Side-chain swaps in a minibinder against an archaeal VapC

The target is ribonuclease VapC from Archaea, a member of a family of RNA-cleaving enzymes.

Target sequence: MKKLIDTSALVENLRRGVLEEGALSVITLIEVLRGVSEGKRESVKSLLEESYAILGIDNRVVLAYCELYSELRKRGELVPDADLLVAATALAHGLTLVTKDRHFERLEKYGLKLELRS

Starting binder, 92 residues: QKPYIPTKDDREGMGIVKGQFLLSLKLLKEHGGSQKDVDFVTNNLNEFLRLAAEPDEDFPDALIEFQVVSFAFLFRLLLKIRADADNSSSSD

Co-folded model of the target and the binder:
Amino acid sequence: MKKLIDTSALVENLRRGVLEEGALSVITLIEVLRGVSEGKRESVKSLLEESYAILGIDNRVVLAYCELYSELRKRGELVPDADLLVAATALAHGLTLVTKDRHFERLEKYGLKLELRS
Amino acid sequence: QKPYIPTKDDREGMGIVKGQFLLSLKLLKEHGGSQKDVDFVTNNLNEFLRLAAEPDEDFPDALIEFQVVSFAFLFRLLLKIRADADNSSSSD
């Protein structure tokens, strides 16, 4: 397991029919499931959990988040919490974040490994 | 309920959704899939085809939902088939 696939990259894979193995942050799981009707939500959740490693907000992610937040605040570079939690998950697990969102580029200087897709 | 005219991107997504459900059914038949899995795919395919026959203003959101469902089911199925094949070849 080398990649953390964020919502933007996952949605692109869905649209193109591309089957890519990896992990999802629980944030990405939430973002997908909130767009699924209630009647299908449990089924889709189970399917995603059986296809991807789902990485929660454990103690390592909490600490990584706080370190990032502190550094970004000092420089006036704060990003939305969802992005920061996804980045913290990638950092905590030593994963490459796969995303279409250029907003993550500023986080590379804090150790985030990034695969930016167009 | 206003009629909606699918865009080119919508039509491509619709083709992928249908193809993924049909491939899932084919693979379930070939690999002895459970009736529960066959029913899940069949019911979702039929629901999708009903919505696609008369698209309305909610169709873009419905298409996204079916893209998630068809993709996630096929991906899990392919991983399971691969895992079963790996266990069989490693038993020697």

The site on the target combines helices and loops. Its nonpolar surface includes L14, L19, V32, V44, L47 and L48, accompanied by polar S37, S51 and Y52 and charged E21, K40 and E50. The binder meets it mainly through helix 3, from E65 to R82, with further contacts from I16 in helix 1 and F40 and E47 in helix 2.

All structures and binding outcomes here are computed, and none is measured. Each variant is made from the best design so far, called the template, and is compared with it. Every swap is in the binder.

With F to L at position 75, the predicted grip on the target neither tightens nor loosens. The phenylalanine, in helix 3, lies against target L19, E20, E21, S51 and Y52. Leucine gives up the two glutamates, while binder F71 gains target N13 and binder L74 gains target L19, which may offset the loss. The template keeps F75.

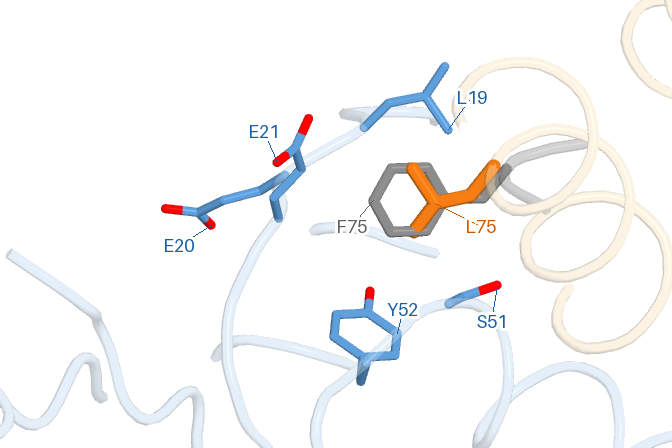
F to L at position 75, with the old side chain gray, the new one orange, and target L19, E20, E21, S51 and Y52 blue. Here and below, any dashes link polar atoms that lie close in one sampled model; only those that persist from model to model count as bonds in the text.

For F to H at position 71, predicted affinity improves greatly over the template. Both rings reach from helix 3 to target L14 and L19, but histidine also touches G17 and hydrogen bonds to the backbone of V18. A compact ring with polar nitrogens plausibly suits a loop that offers both nonpolar side chains and exposed backbone. This variant becomes the template.

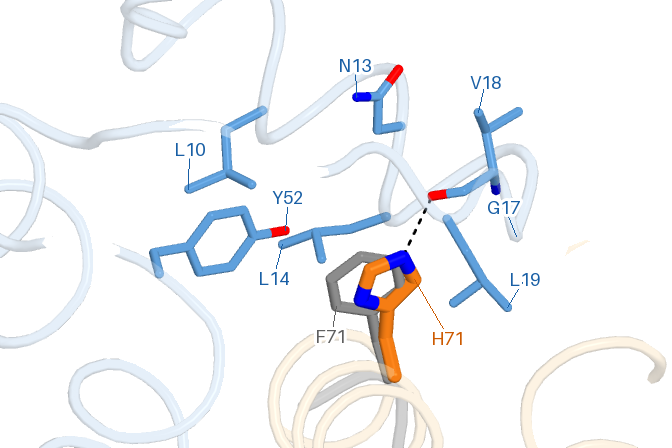
F to H at position 71, with target L14, G17, V18 and L19.

Modelling D to E at position 9 suggests essentially unchanged binding. The aspartate, in helix 1, has no lasting contact with the target, and the longer glutamate only grazes target R15. Opposite charges apparently gain little from so marginal an encounter, and the swap is set aside.

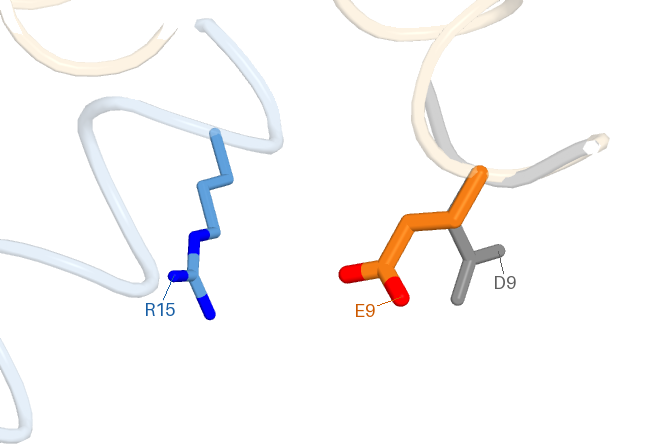
D to E at position 9, with target R15.

The change from V to I at position 68 seems to do nothing to predicted binding. Either branched side chain rests against target L14 and V32, so the extra carbon is accommodated without finding a new partner. V68 stays in helix 3.

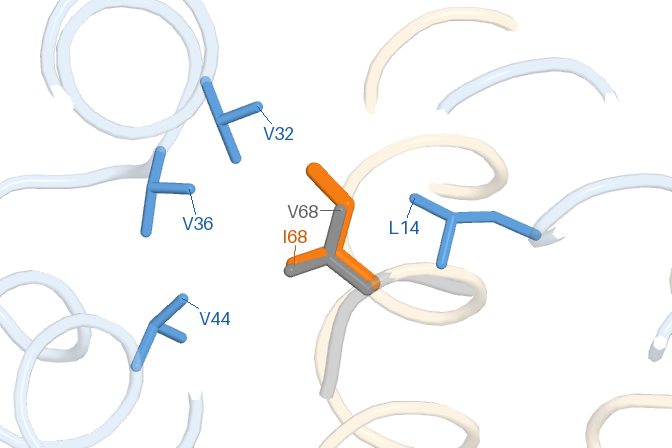
V to I at position 68, with target L14, V32, V36 and V44.

Built into the template, H to L at position 71 is predicted to loosen binding sharply. Leucine still touches target L14, G17 and L19, but its side chain cannot hydrogen bond to the V18 backbone. The swap removes polarity and a flat ring together, and either could contribute to the loss. H71 stays.

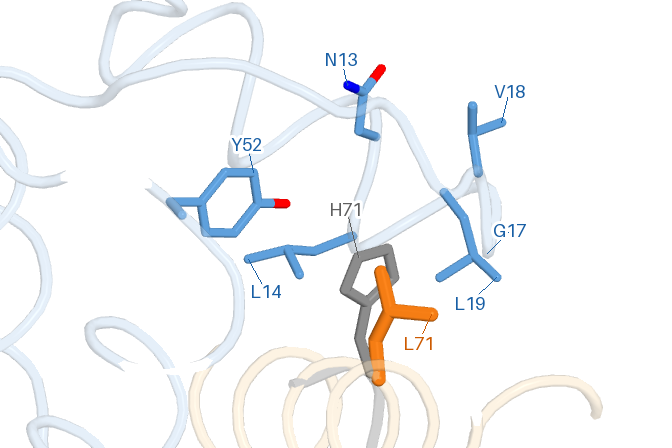
H to L at position 71, with target L14, G17, V18 and L19.

With E to V at position 47, the modelled grip loosens. This glutamate in binder helix 2 forms a salt bridge with target K40, whereas the short, uncharged valine makes no sustained contact. Loss of the charge pair is the likely cost, despite a new backbone hydrogen bond between binder R76 and target S51. The template keeps E47.

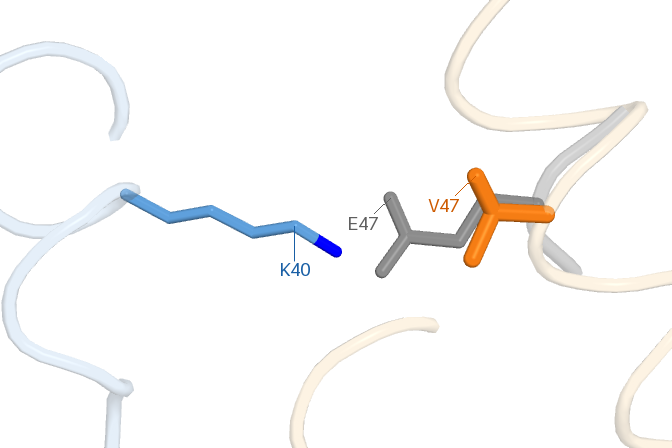
E to V at position 47, with target K40.

For E to D at position 65, predicted affinity is retained. Both acids, on helix 3, touch target V36 and K40 and hydrogen bond to the side chain and backbone of S37. The shorter aspartate loses the salt bridge to K40 but settles against S37, suggesting that this particular bridge is dispensable. E65 remains.

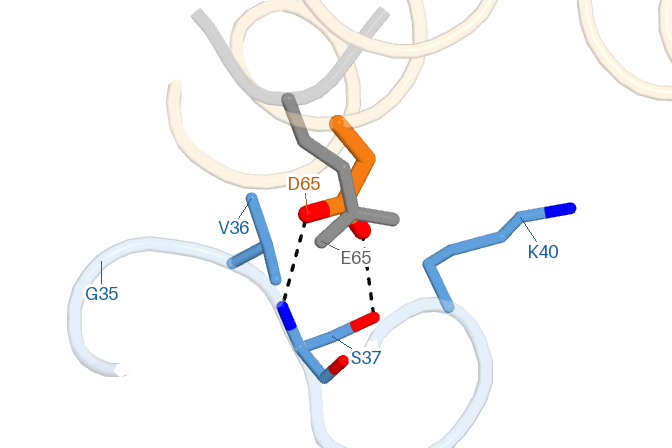
E to D at position 65, with target V36, S37 and K40.

Modelling R to M at position 76 suggests poorer binding. The arginine extends from helix 3 along target L47 and E50 and forms a salt bridge with the latter. Methionine still touches E50 and gains a backbone hydrogen bond to target S51, but the lost charge pair and L47 contact probably count for more. R76 stays.

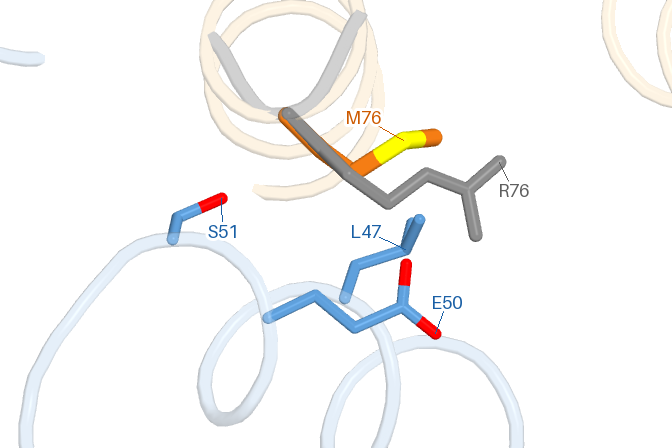
R to M at position 76, with target L47, E50 and S51.

The change from H to Q at position 71 seems to hurt predicted binding badly. Yet glutamine keeps the contacts with target L14, G17 and L19, and even the hydrogen bond to V18, so that bond alone cannot explain the advantage of histidine. Ring shape may matter, and binder L79 also loses target S51, but the contacts do not fully explain so large a drop. H71 is retained.

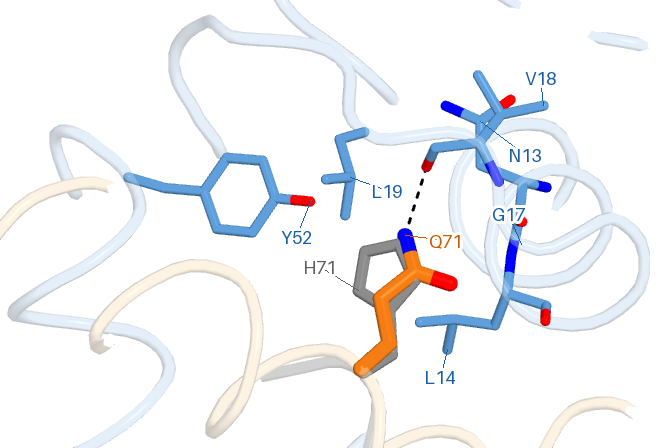
H to Q at position 71, with target L14, G17, V18 and L19.

Placed in the template, R to V at position 76 is expected to loosen binding greatly. Valine touches target E50 without a salt bridge and misses L47, and binder L79 parts from target S51. It lacks charge, as methionine does, and its short reach and poorer fit to a helix may explain the heavier penalty. The template keeps R76.

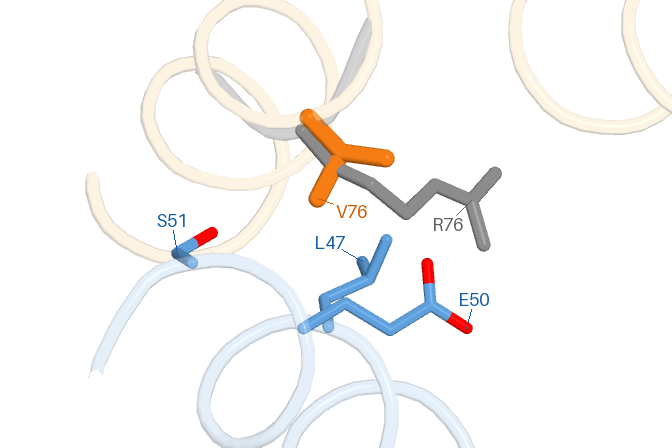
R to V at position 76, with target L47, E50 and S51.

With A to Y at position 72, the computed grip becomes far looser. The alanine, in helix 3, sits against target L47 and makes a backbone hydrogen bond to S51. Tyrosine loses that bond while reaching target L10, L47, L48 and Y52. Elsewhere, binder I16 leaves target R16, binder F40 leaves target L47, and binder E65 loses its salt bridge. The large ring probably disturbs how the whole binder seats, and A72 stays.

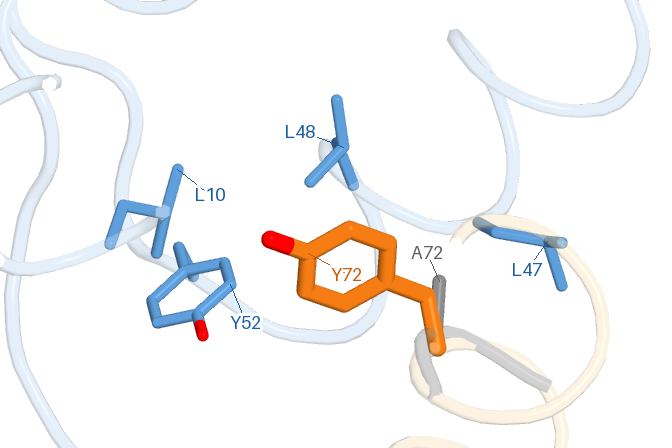
A to Y at position 72, with target L10, L47, L48 and Y52.

For A to Q at position 72, predicted affinity falls below that of the template. Glutamine adds target L14 and L48 to the L47 contact, but the hydrogen bond to S51 and the salt bridge from binder E65 again disappear. Both larger residues touch more of the target and fare worse, which suggests that space here is limited. Alanine is kept.

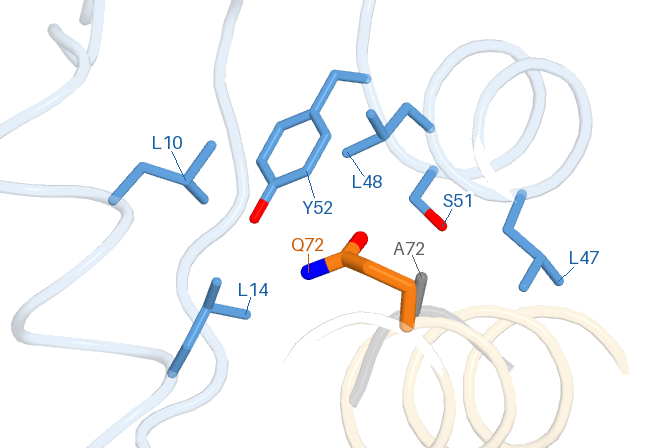
A to Q at position 72, with target L14, L47, L48 and S51.

Modelling F to L at position 75, now alongside H71, suggests better binding. Leucine keeps target S51 and Y52 and releases L19, E20 and E21. Its neighbours pick up contacts: binder L74 with target L19, H71 with target N13, and V68 with target L48, although a few others lapse. The smaller side chain may let helix 3 settle differently. Since the same swap is neutral alongside F71, its value appears to depend on context. This variant becomes the template.

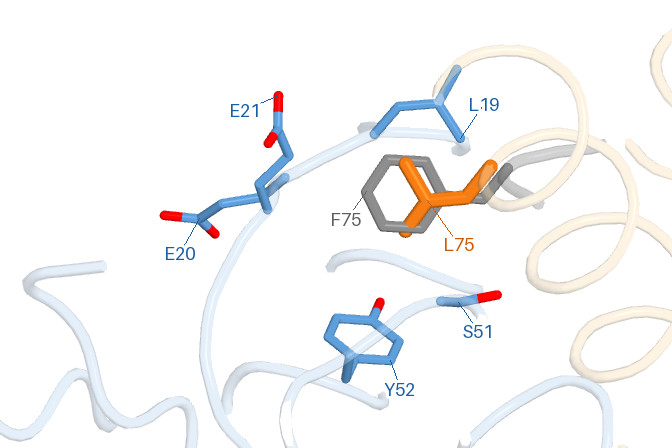
F to L at position 75, with target L19, E20, E21, S51 and Y52.

Made together, D to E at position 9, I to F at position 64 and V to I at position 69 seem to help predicted binding. In helix 3, F64 lies against target V32 and G35, where isoleucine has no stable contact. I69 packs against target V44, whereas valine only brushes V44 and L47. E9 again just grazes target R15. Added nonpolar packing is a reasonable explanation, but no single swap can take the credit. All three enter the template.

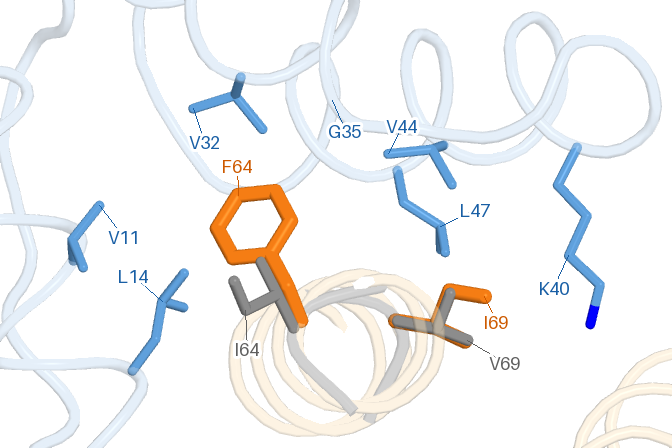
I to F at position 64 and V to I at position 69, with target V32, G35, V44 and L47.

Introduced into this template, F to M at position 64 is predicted to preserve binding. Methionine leaves target V32 and G35 for R15, which binder Q67 now touches as well. One set of contacts appears to substitute for the other, so an aromatic ring is not evidently required. F64 stays.

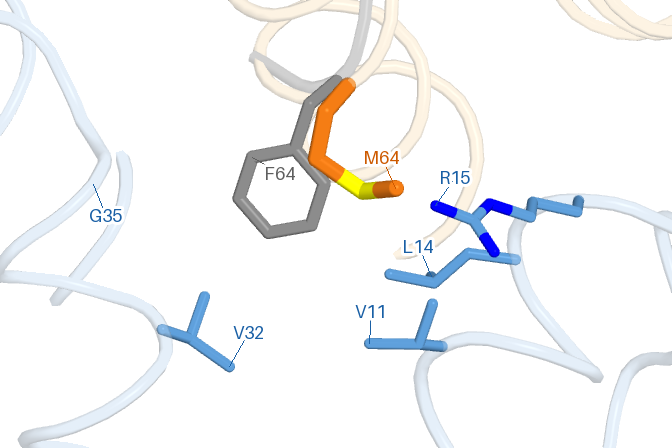
F to M at position 64, with target R15, V32 and G35.

With H to L at position 71 in the present template, the predicted grip is about the same. Histidine here touches target N13, L14 and L19 and no longer shows the hydrogen bond to V18. Leucine touches L14, G17 and L19, and binder V68 gains target L14. The contrast with the earlier sharp loss suggests that the repacked interface depends less on the particular fit of histidine. H71 remains.

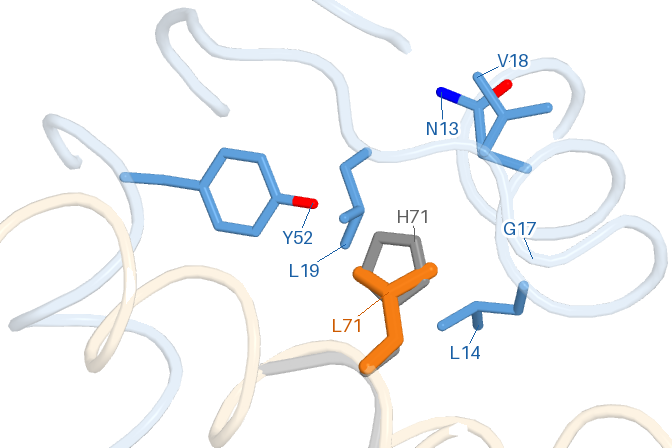
H to L at position 71, with target N13, L14, G17 and L19.

For E to Q at position 65, computed affinity holds level. The glutamate has no salt bridge to target K40 in this template, and glutamine reproduces both its packing against V36 and K40 and its hydrogen bonds to S37. As with aspartate, keeping those hydrogen bonds may be what counts. The template keeps E65.

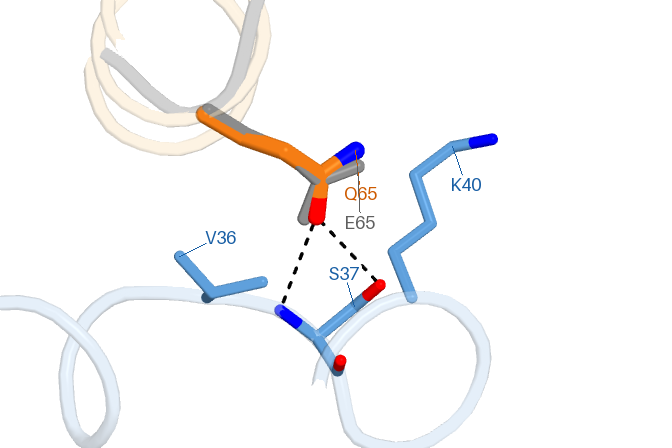
E to Q at position 65, with target V36, S37 and K40.

Modelling N to Y at position 44 suggests little change in binding. The asparagine, in binder helix 2, hydrogen bonds to target K40, while tyrosine leans against the same residue. Lysine offers both a charged tip and a hydrocarbon stem, so the exchange may be roughly even. N44 stays.

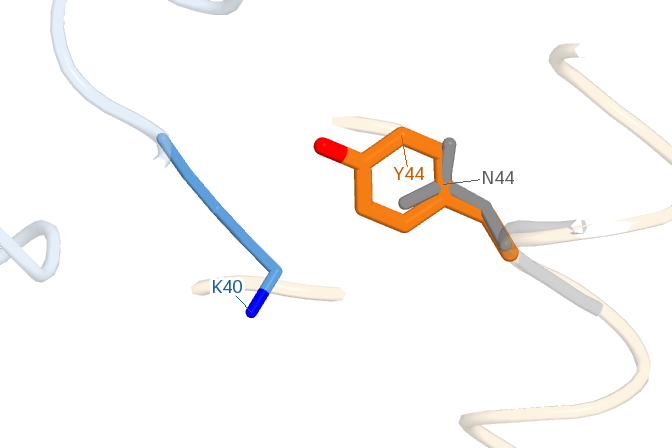
N to Y at position 44, with target K40.

The change from R to L at position 11 seems to leave predicted binding as it is. Neither side chain at this helix 1 position makes lasting contact with the target, which probably explains why removing a charge matters so little. R11 is retained.

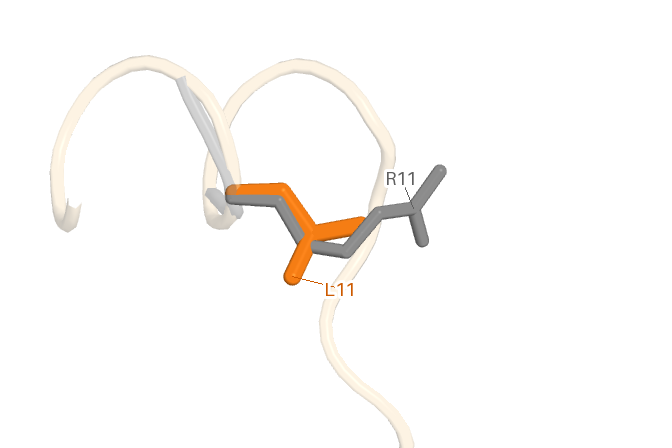
R to L at position 11, with no target residue near enough to be drawn.

The best design overall carries E9, F64, I69, H71 and L75 in place of the starting residues. It is predicted to bind far better than the starting binder, and its interface is modelled with confidence.

Final binder sequence: QKPYIPTKEDREGMGIVKGQFLLSLKLLKEHGGSQKDVDFVTNNLNEFLRLAAEPDEDFPDALFEFQVISHAFLLRLLLKIRADADNSSSSD

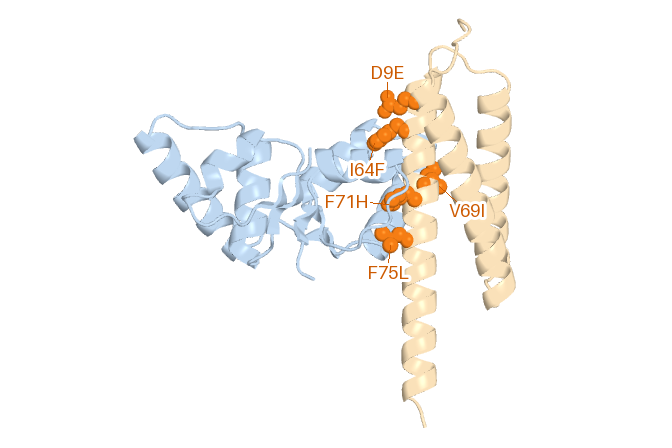
The whole final complex, with the target pale blue, the binder pale orange and the side chains that differ from the start as orange spheres.

The predictions favor a binder whose helix 3 presents a largely nonpolar face. Binder F64, V68 and I69 cover target V32, G35, V44 and L48, binder A72 and F73 meet target L47, and binder L74 and L75 meet target L19, S51 and Y52. Position 72 does best small. Histidine is the most dependable residue tried at 71, matched by leucine only in the repacked interface, and leucine is preferred at 75 once that histidine is present. Methionine at 64 and isoleucine at 68 are tolerated.

Around this face, the predictions favor an acid at binder position 47 for target K40 and an arginine at 76 for target E50. Position 65 accepts glutamate, aspartate or glutamine, each hydrogen bonding to target S37, while the single swaps at binder positions 9, 11 and 44 make little difference. The changes to avoid are added bulk at 72, uncharged replacements at 47 or 76, and glutamine at 71, even though it keeps the contacts of histidine.